Student: Which surface does this 64-residue minibinder cover on its target, an IrrE N-terminal-like domain-containing protein from Burkholderiales?

Target: MNTLAFASPEPCNLGKKAVGDLAEKVARHIQYEIGSDLESLVARLGGEIRYQDIWALDSSESGSIEIHGDNKFVVTLAAHTSRARDRFTIAHELGHYFLHYRLPRVKGRDIGPMRAARYGGDQAEVEANWFAASFLMPEAKFTEAFHATAGDLVALASQFGVSTSAAGVRAKSLGL

Starting binder: HDVDFTTMLANAKRGIDEGGGARAAAEAAIDVLLYAAASDLEDSYEAMLREVDAHNREWRRRNR

The predicted pose of the binder on its target:
Amino acid sequence: MNTLAFASPEPCNLGKKAVGDLAEKVARHIQYEIGSDLESLVARLGGEIRYQDIWALDSSESGSIEIHGDNKFVVTLAAHTSRARDRFTIAHELGHYFLHYRLPRVKGRDIGPMRAARYGGDQAEVEANWFAASFLMPEAKFTEAFHATAGDLVALASQFGVSTSAAGVRAKSLGL
Amino acid sequence: HDVDFTTMLANAKRGIDEGGGARAAAEAAIDVLLYAAASDLEDSYEAMLREVDAHNREWRRRNR
Repeated sequence: MNTLAFASPEPCNLGKKAVGDLAEKVARHIQYEIGSDLESLVARLGGEIRYQDIWALDSSESGSIEIHGDNKFVVTLAAHTSRARDRFTIAHELGHYFLHYRLPRVKGRDIGPMRAARYGGDQAEVEANWFAASFLMPEAKFTEAFHATAGDLVALASQFGVSTSAAGVRAKSLGL
Repeated sequence: HDVDFTTMLANAKRGIDEGGGARAAAEAAIDVLLYAAASDLEDSYEAMLREVDAHNREWRRRNR
């Protein structure tokens, strides 16, 4: 009988810029191309994507990650969410994977299996959102595209594979 | 208690030796990246990546 006890993520306590810089470096090393498919990327990392019919859930429960050890993990997405929402959710859960599981382990901490279910308000969730934003919308390329499109959020959303709301938040965060 | 730089690098190289192939090398590079970011060792980041890359090249030569 296999009884797994899942730990919750603990904040990594890196600042917003440090998280963003790390996310961009991770994206480069795992060869993420802006706007490209994330399902195949997750598979290459040893992850699986599972869809769950949770049509009664509010937006704060759009996804979860369970990390089972040996860098194997499962990302669960709500069924019937948009592509842009799914992509941001996947990047958010990858934030938990890299910041809250991989990072403490490379520093020598014995982090066992972990489960994160997204809900608002705690620092680990904030850090995962910072990771997702910079992973999907790296600062230099987003800034260049912002100027090239004269701030057209629809064009930016399409290019980066995010919602117009996420592109708007990113532009404001970068002072654009 | 944090693992020091030398121990982290040795662990990354051991991962290549035991796992082999491009996947193990990519995992080792990610470990170096994460360690450097968490430990404020940005100046050592590229040197550490060169060590991992060199180790992977040696492993590949031995295991062609």

Tutor: It covers a mostly helical patch, largely with its second helix. The target offers hydrophobic L22, F98, L103 and V106 alongside positively charged K25, R102 and K107. All structures and outcomes here are computed rather than measured, so they are plausible but unconfirmed.

Student: What do V to W at position 3 and M to Y at position 8 do to the binder?

Tutor: This variant is predicted to bind worse. Originally, loop residue V3 rests against target K107, and M8 in the first helix grazes target V106. The larger aromatics may be hard to accommodate, but the variant's placement is too uncertain to tell.

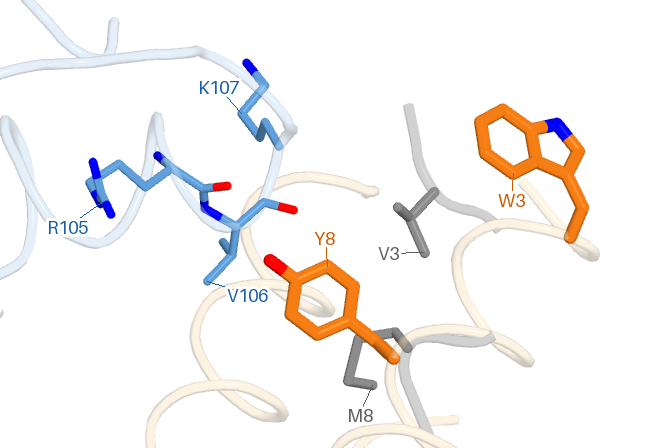
Edits V to W at position 3 and M to Y at position 8 near target R105, V106 and K107, with the old binder overlaid on the new pose (old side chains gray, new orange, target blue). Dashes in these pictures mark polar contacts in a single prediction; the discussion ignores those that don't recur across predictions.

Student: And A to R at position 29 with L to V at position 33?

Tutor: Predicted to bind better, this becomes the running best. On the second helix, V33 touches target H29 as well as K25, while R29 only brushes H29, as alanine did. Binder L34 also trades target L103 for F98. Neither edit can be credited alone.

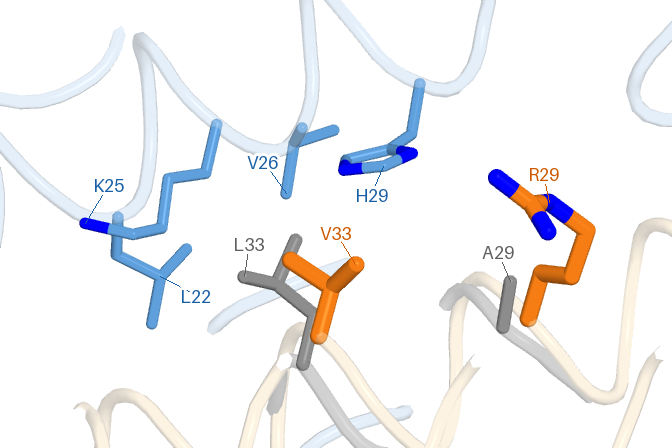
Edits A to R at position 29 and L to V at position 33, with target K25 and H29.

Student: What about F to R at position 5 and E to L at position 27?

Tutor: The variant is predicted to bind better, and both edits carry forward. Position 5 makes no lasting contact either way. L27 replaces hydrogen bonds and a salt bridge with packing against target N71 and R102, perhaps exploiting arginine's hydrocarbon stem. Binder R23 also gains target L45 and G46.

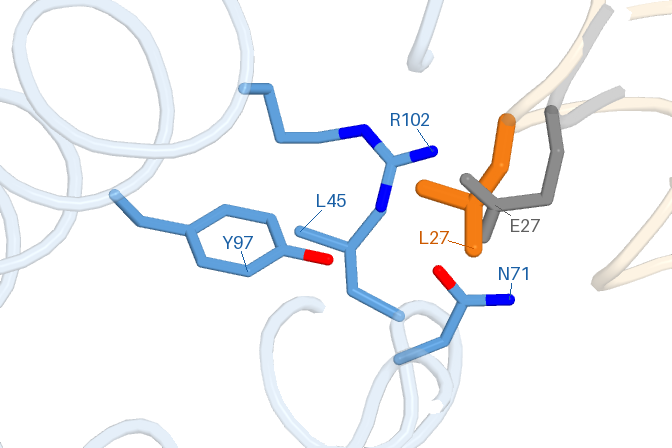
Edit E to L at position 27, with target N71 and R102.

Student: D to V at position 2 and Y to F at position 45?

Tutor: That pair is predicted to bind worse. Position 2 still meets target K107, and position 45, on the third helix, remains peripheral. The cost may lie elsewhere, as binder L34 and A38 lose target F98 and L103.

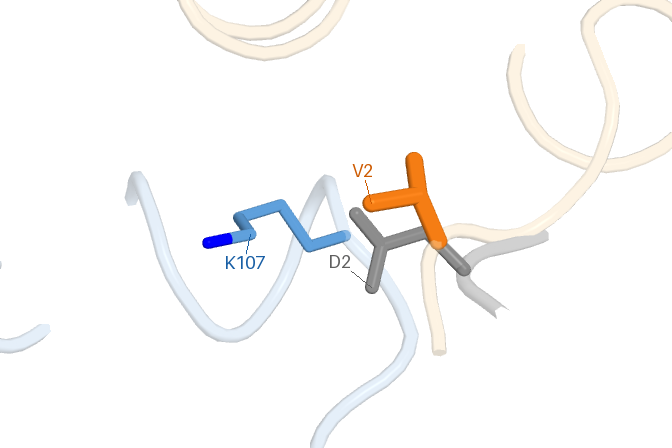
Edit D to V at position 2, with target K107.

Student: How about D to E at position 31 and E to L at position 42?

Tutor: It is predicted to bind far worse. Binder D31 and E42 form salt bridges with target R102 and K25, whereas the variant cannot be placed reliably. Lengthening one acid and removing the other may disrupt that pairing.

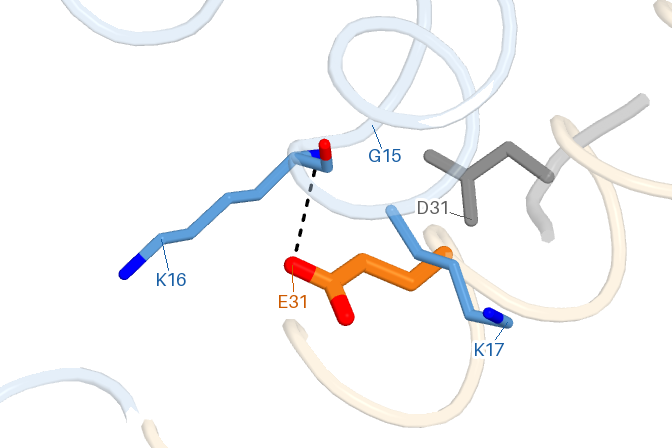
Edit D to E at position 31, old binder overlaid on the new pose, with target G15, K16 and K17.

Student: D to E at position 2 with V to M at position 33?

Tutor: The prediction is worse binding. E2 forms a salt bridge with target K107, and M33 adds target L22 and V26. However, binder I30, L34 and A38 each lose a hydrophobic contact, so methionine may reach farther at its neighbours' expense.

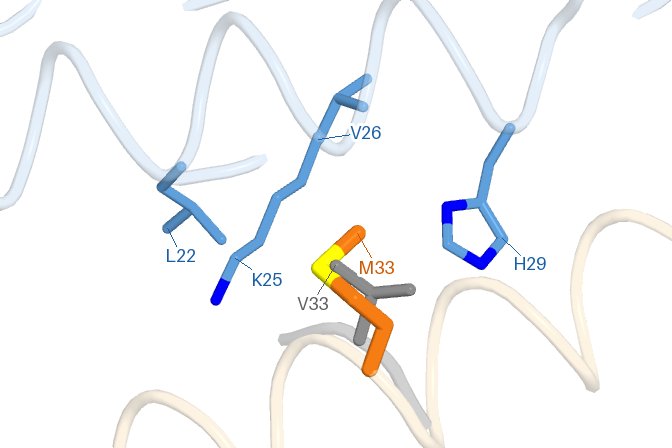
Edit V to M at position 33, with target L22, K25, V26 and H29.

Student: What does V to E at position 3 do alone?

Tutor: With glutamate, the design is predicted to bind worse. V3 lies against target K107 and G108, with a backbone hydrogen bond to K107. E3 holds none of these, suggesting that fit here matters more than offering lysine an opposite charge.

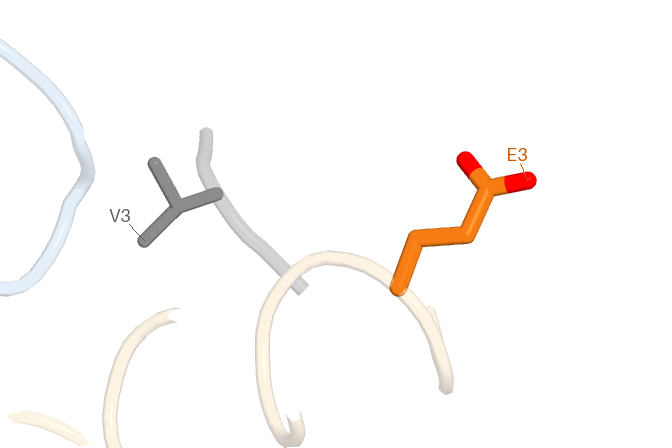
Edit V to E at position 3, old binder overlaid on the new pose.

Student: And D to P at position 2 with L to M at position 49?

Tutor: This is predicted to bind worse. M49 on the third helix makes fuller contact with target H29, but binder I30 loses that residue, and P2 only skims target K107. Proline may restrict the loop.

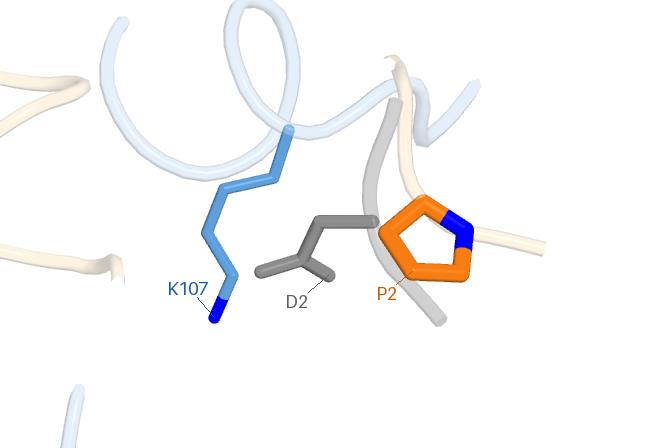
Edit D to P at position 2, with target K107.

Student: A to L at position 26 and V to L at position 33?

Tutor: Together they are predicted to bind better, giving a new running best. L26 reaches target I30, where alanine had no steady partner. The restored L33 adds target V26 to K25 and H29. Fuller hydrophobic coverage probably helps, though the contributions cannot be separated.

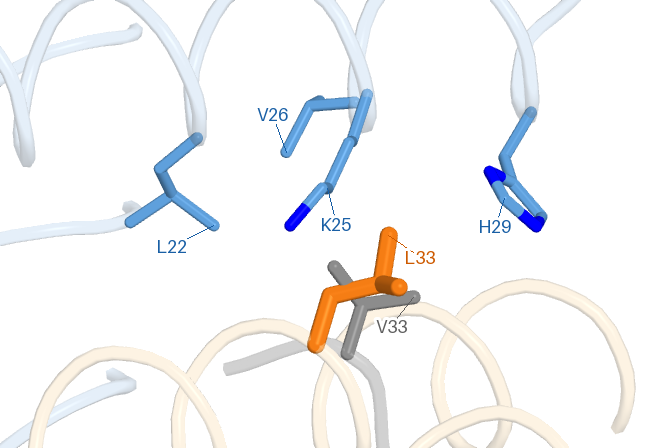
Edit V to L at position 33, with target K25, V26 and H29.

Student: What about D to E at position 31 with A to R at position 37?

Tutor: Binding is predicted to be worse. E31 keeps the salt bridge to target R102, and R37 touches target A18 as well as L22. These contacts don't explain the result, though binder R29 loses its hydrogen bond to target H29.

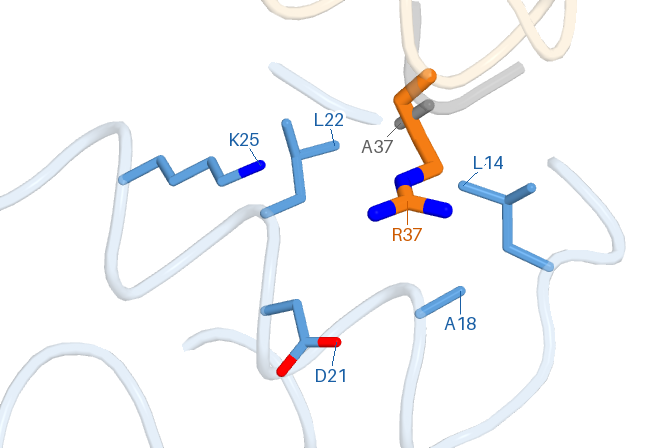
Edit A to R at position 37, with target A18 and L22.

Student: Y to E at position 45?

Tutor: This variant is predicted to bind better and becomes the running best. Glutamate lies along target K25 as tyrosine did, and adds a salt bridge, while binder E42 loses its own. Position 45 seems well placed to meet that charge.

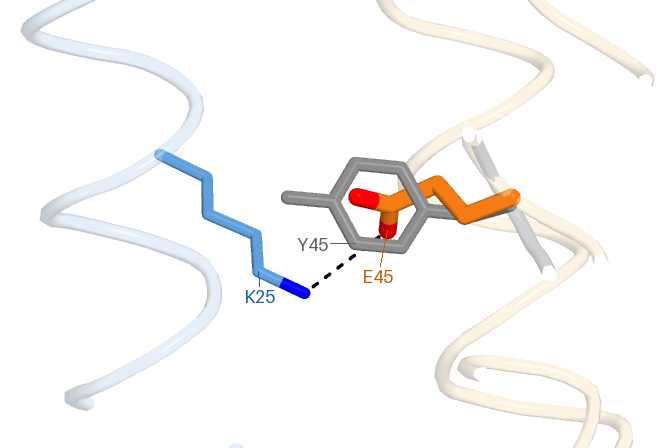
Edit Y to E at position 45, with target K25.

Student: And R to P at position 23?

Tutor: Predicted binding is about the same, so arginine stays. Proline keeps target G46 but gives up L45 and the hydrogen bonds to the backbone of A43 and R44. Those may count for little, or new contact between binder I30 and target I30 may compensate.

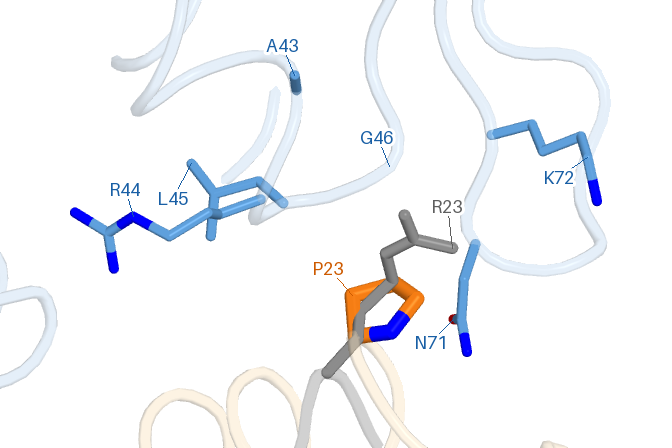
Edit R to P at position 23, with target A43, R44, L45 and G46.

Student: V to I at position 3 and L to M at position 27?

Tutor: The pair is predicted to bind comparably and is not kept. I3 preserves the backbone bond to target K107 and adds G108, while M27 keeps target R102 but loses N71. Similar hydrophobic side chains appear tolerated.

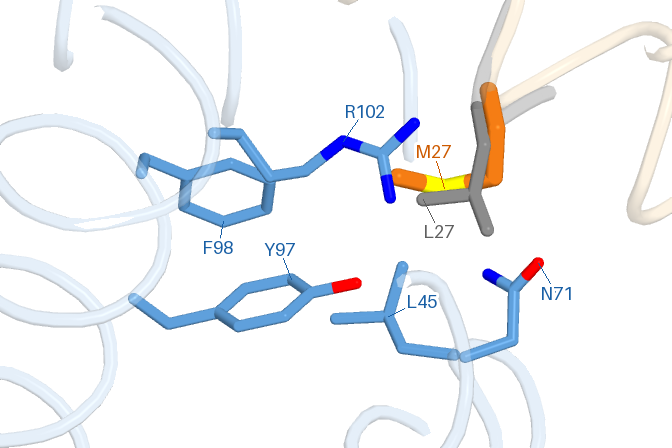
Edit L to M at position 27, with target N71 and R102.

Student: How about A to D at position 38 with E to W at position 45?

Tutor: That variant is predicted to bind worse. A38 nestles against target L103 and K107, whereas aspartate merely grazes K107, perhaps because its charge suits leucine poorly. W45 still touches target K25 but cannot form a salt bridge.

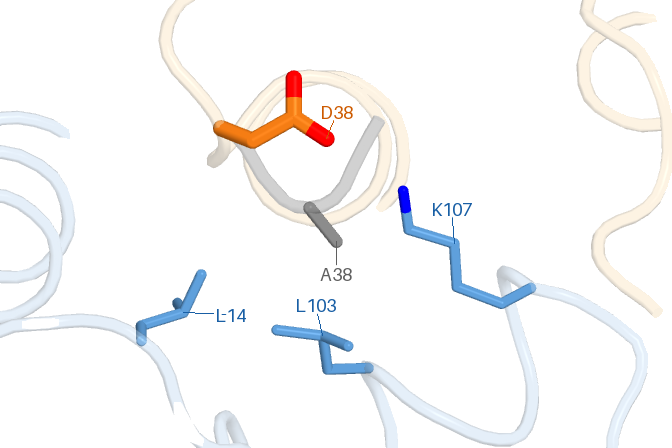
Edit A to D at position 38, with target L103 and K107.

Student: Y to T at position 35 and E to D at position 45?

Tutor: Far worse binding is predicted. T35 scarcely reaches target V106, which tyrosine covered, and D45 keeps the salt bridge to target K25 without the packing. Binder V3 also loses its backbone bond. The shorter side chains may loosen the wider interface.

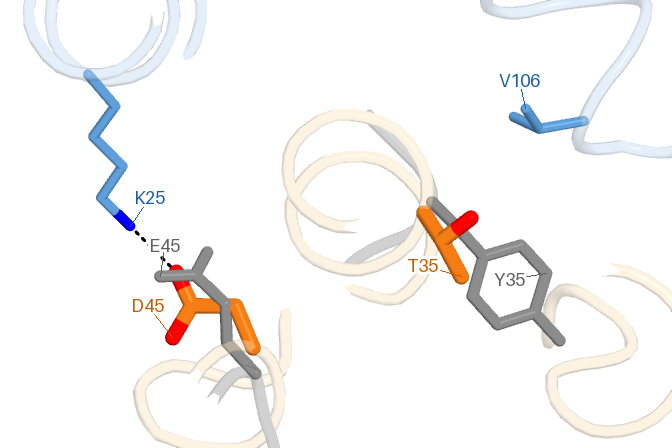
Edits Y to T at position 35 and E to D at position 45, with target V106 and K25.

Student: And D to P at position 31?

Tutor: With proline, it is predicted to bind far worse. The salt bridge to target R102 disappears and contact with V106 fades. Proline also lacks a backbone amide hydrogen, so it may distort the middle of the second helix.

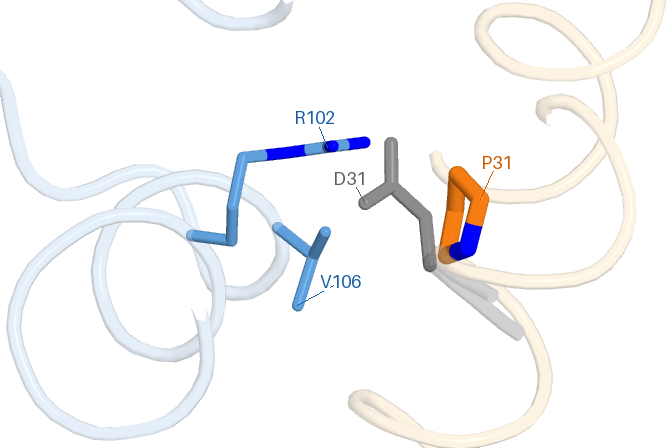
Edit D to P at position 31, with target R102 and V106.

Student: R to K at position 23?

Tutor: Predicted binding is essentially unchanged, and arginine remains. Lysine lies against target R44, L45 and G46 without arginine's hydrogen bonds, again suggesting they are dispensable.

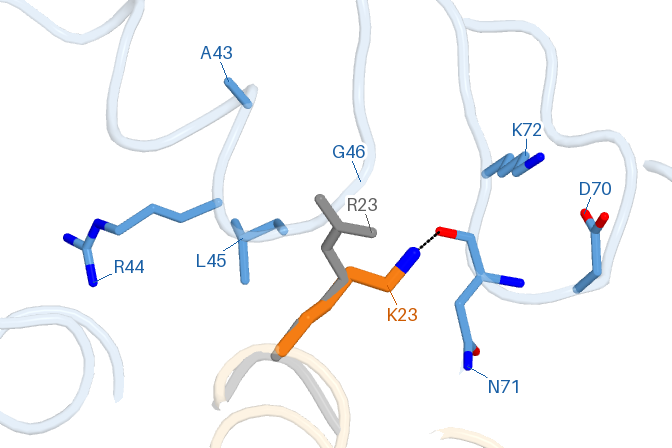
Edit R to K at position 23, with target R44, L45 and G46.

Student: Which design comes out best overall?

Tutor: The one carrying R5, L26, L27, R29 and E45, with leucine back at position 33. It is predicted to bind far better than the start, with a confidently modelled interface.

Its sequence: HDVDRTTMLANAKRGIDEGGGARAALLARIDVLLYAAASDLEDSEEAMLREVDAHNREWRRRNR

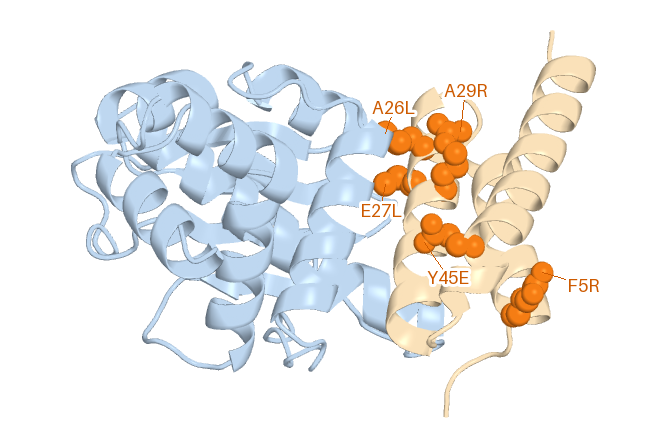
The final complex, target pale blue and binder pale orange, with side chains that differ from the start as orange spheres.

Student: So what does this target want from a binder?

Tutor: The predictions favor a hydrophobic helix face, with binder L26, I30, L33 and L34 covering target L22, V26, I30, F98 and L103, and small alanines at positions 37 and 38. Around it, they favor leucine or methionine at 27 and aspartate at 31 against target R102, tyrosine at 35 against target V106, and glutamate at 45 against target K25. Valine or isoleucine suits position 3, whose backbone bonds to target K107, while position 23 is permissive.

They disfavor proline at 31 and glutamate at 3. Less certainly, since the edits come paired, they also disfavor charges at 37 and 38 and shorter side chains at 35 and 45.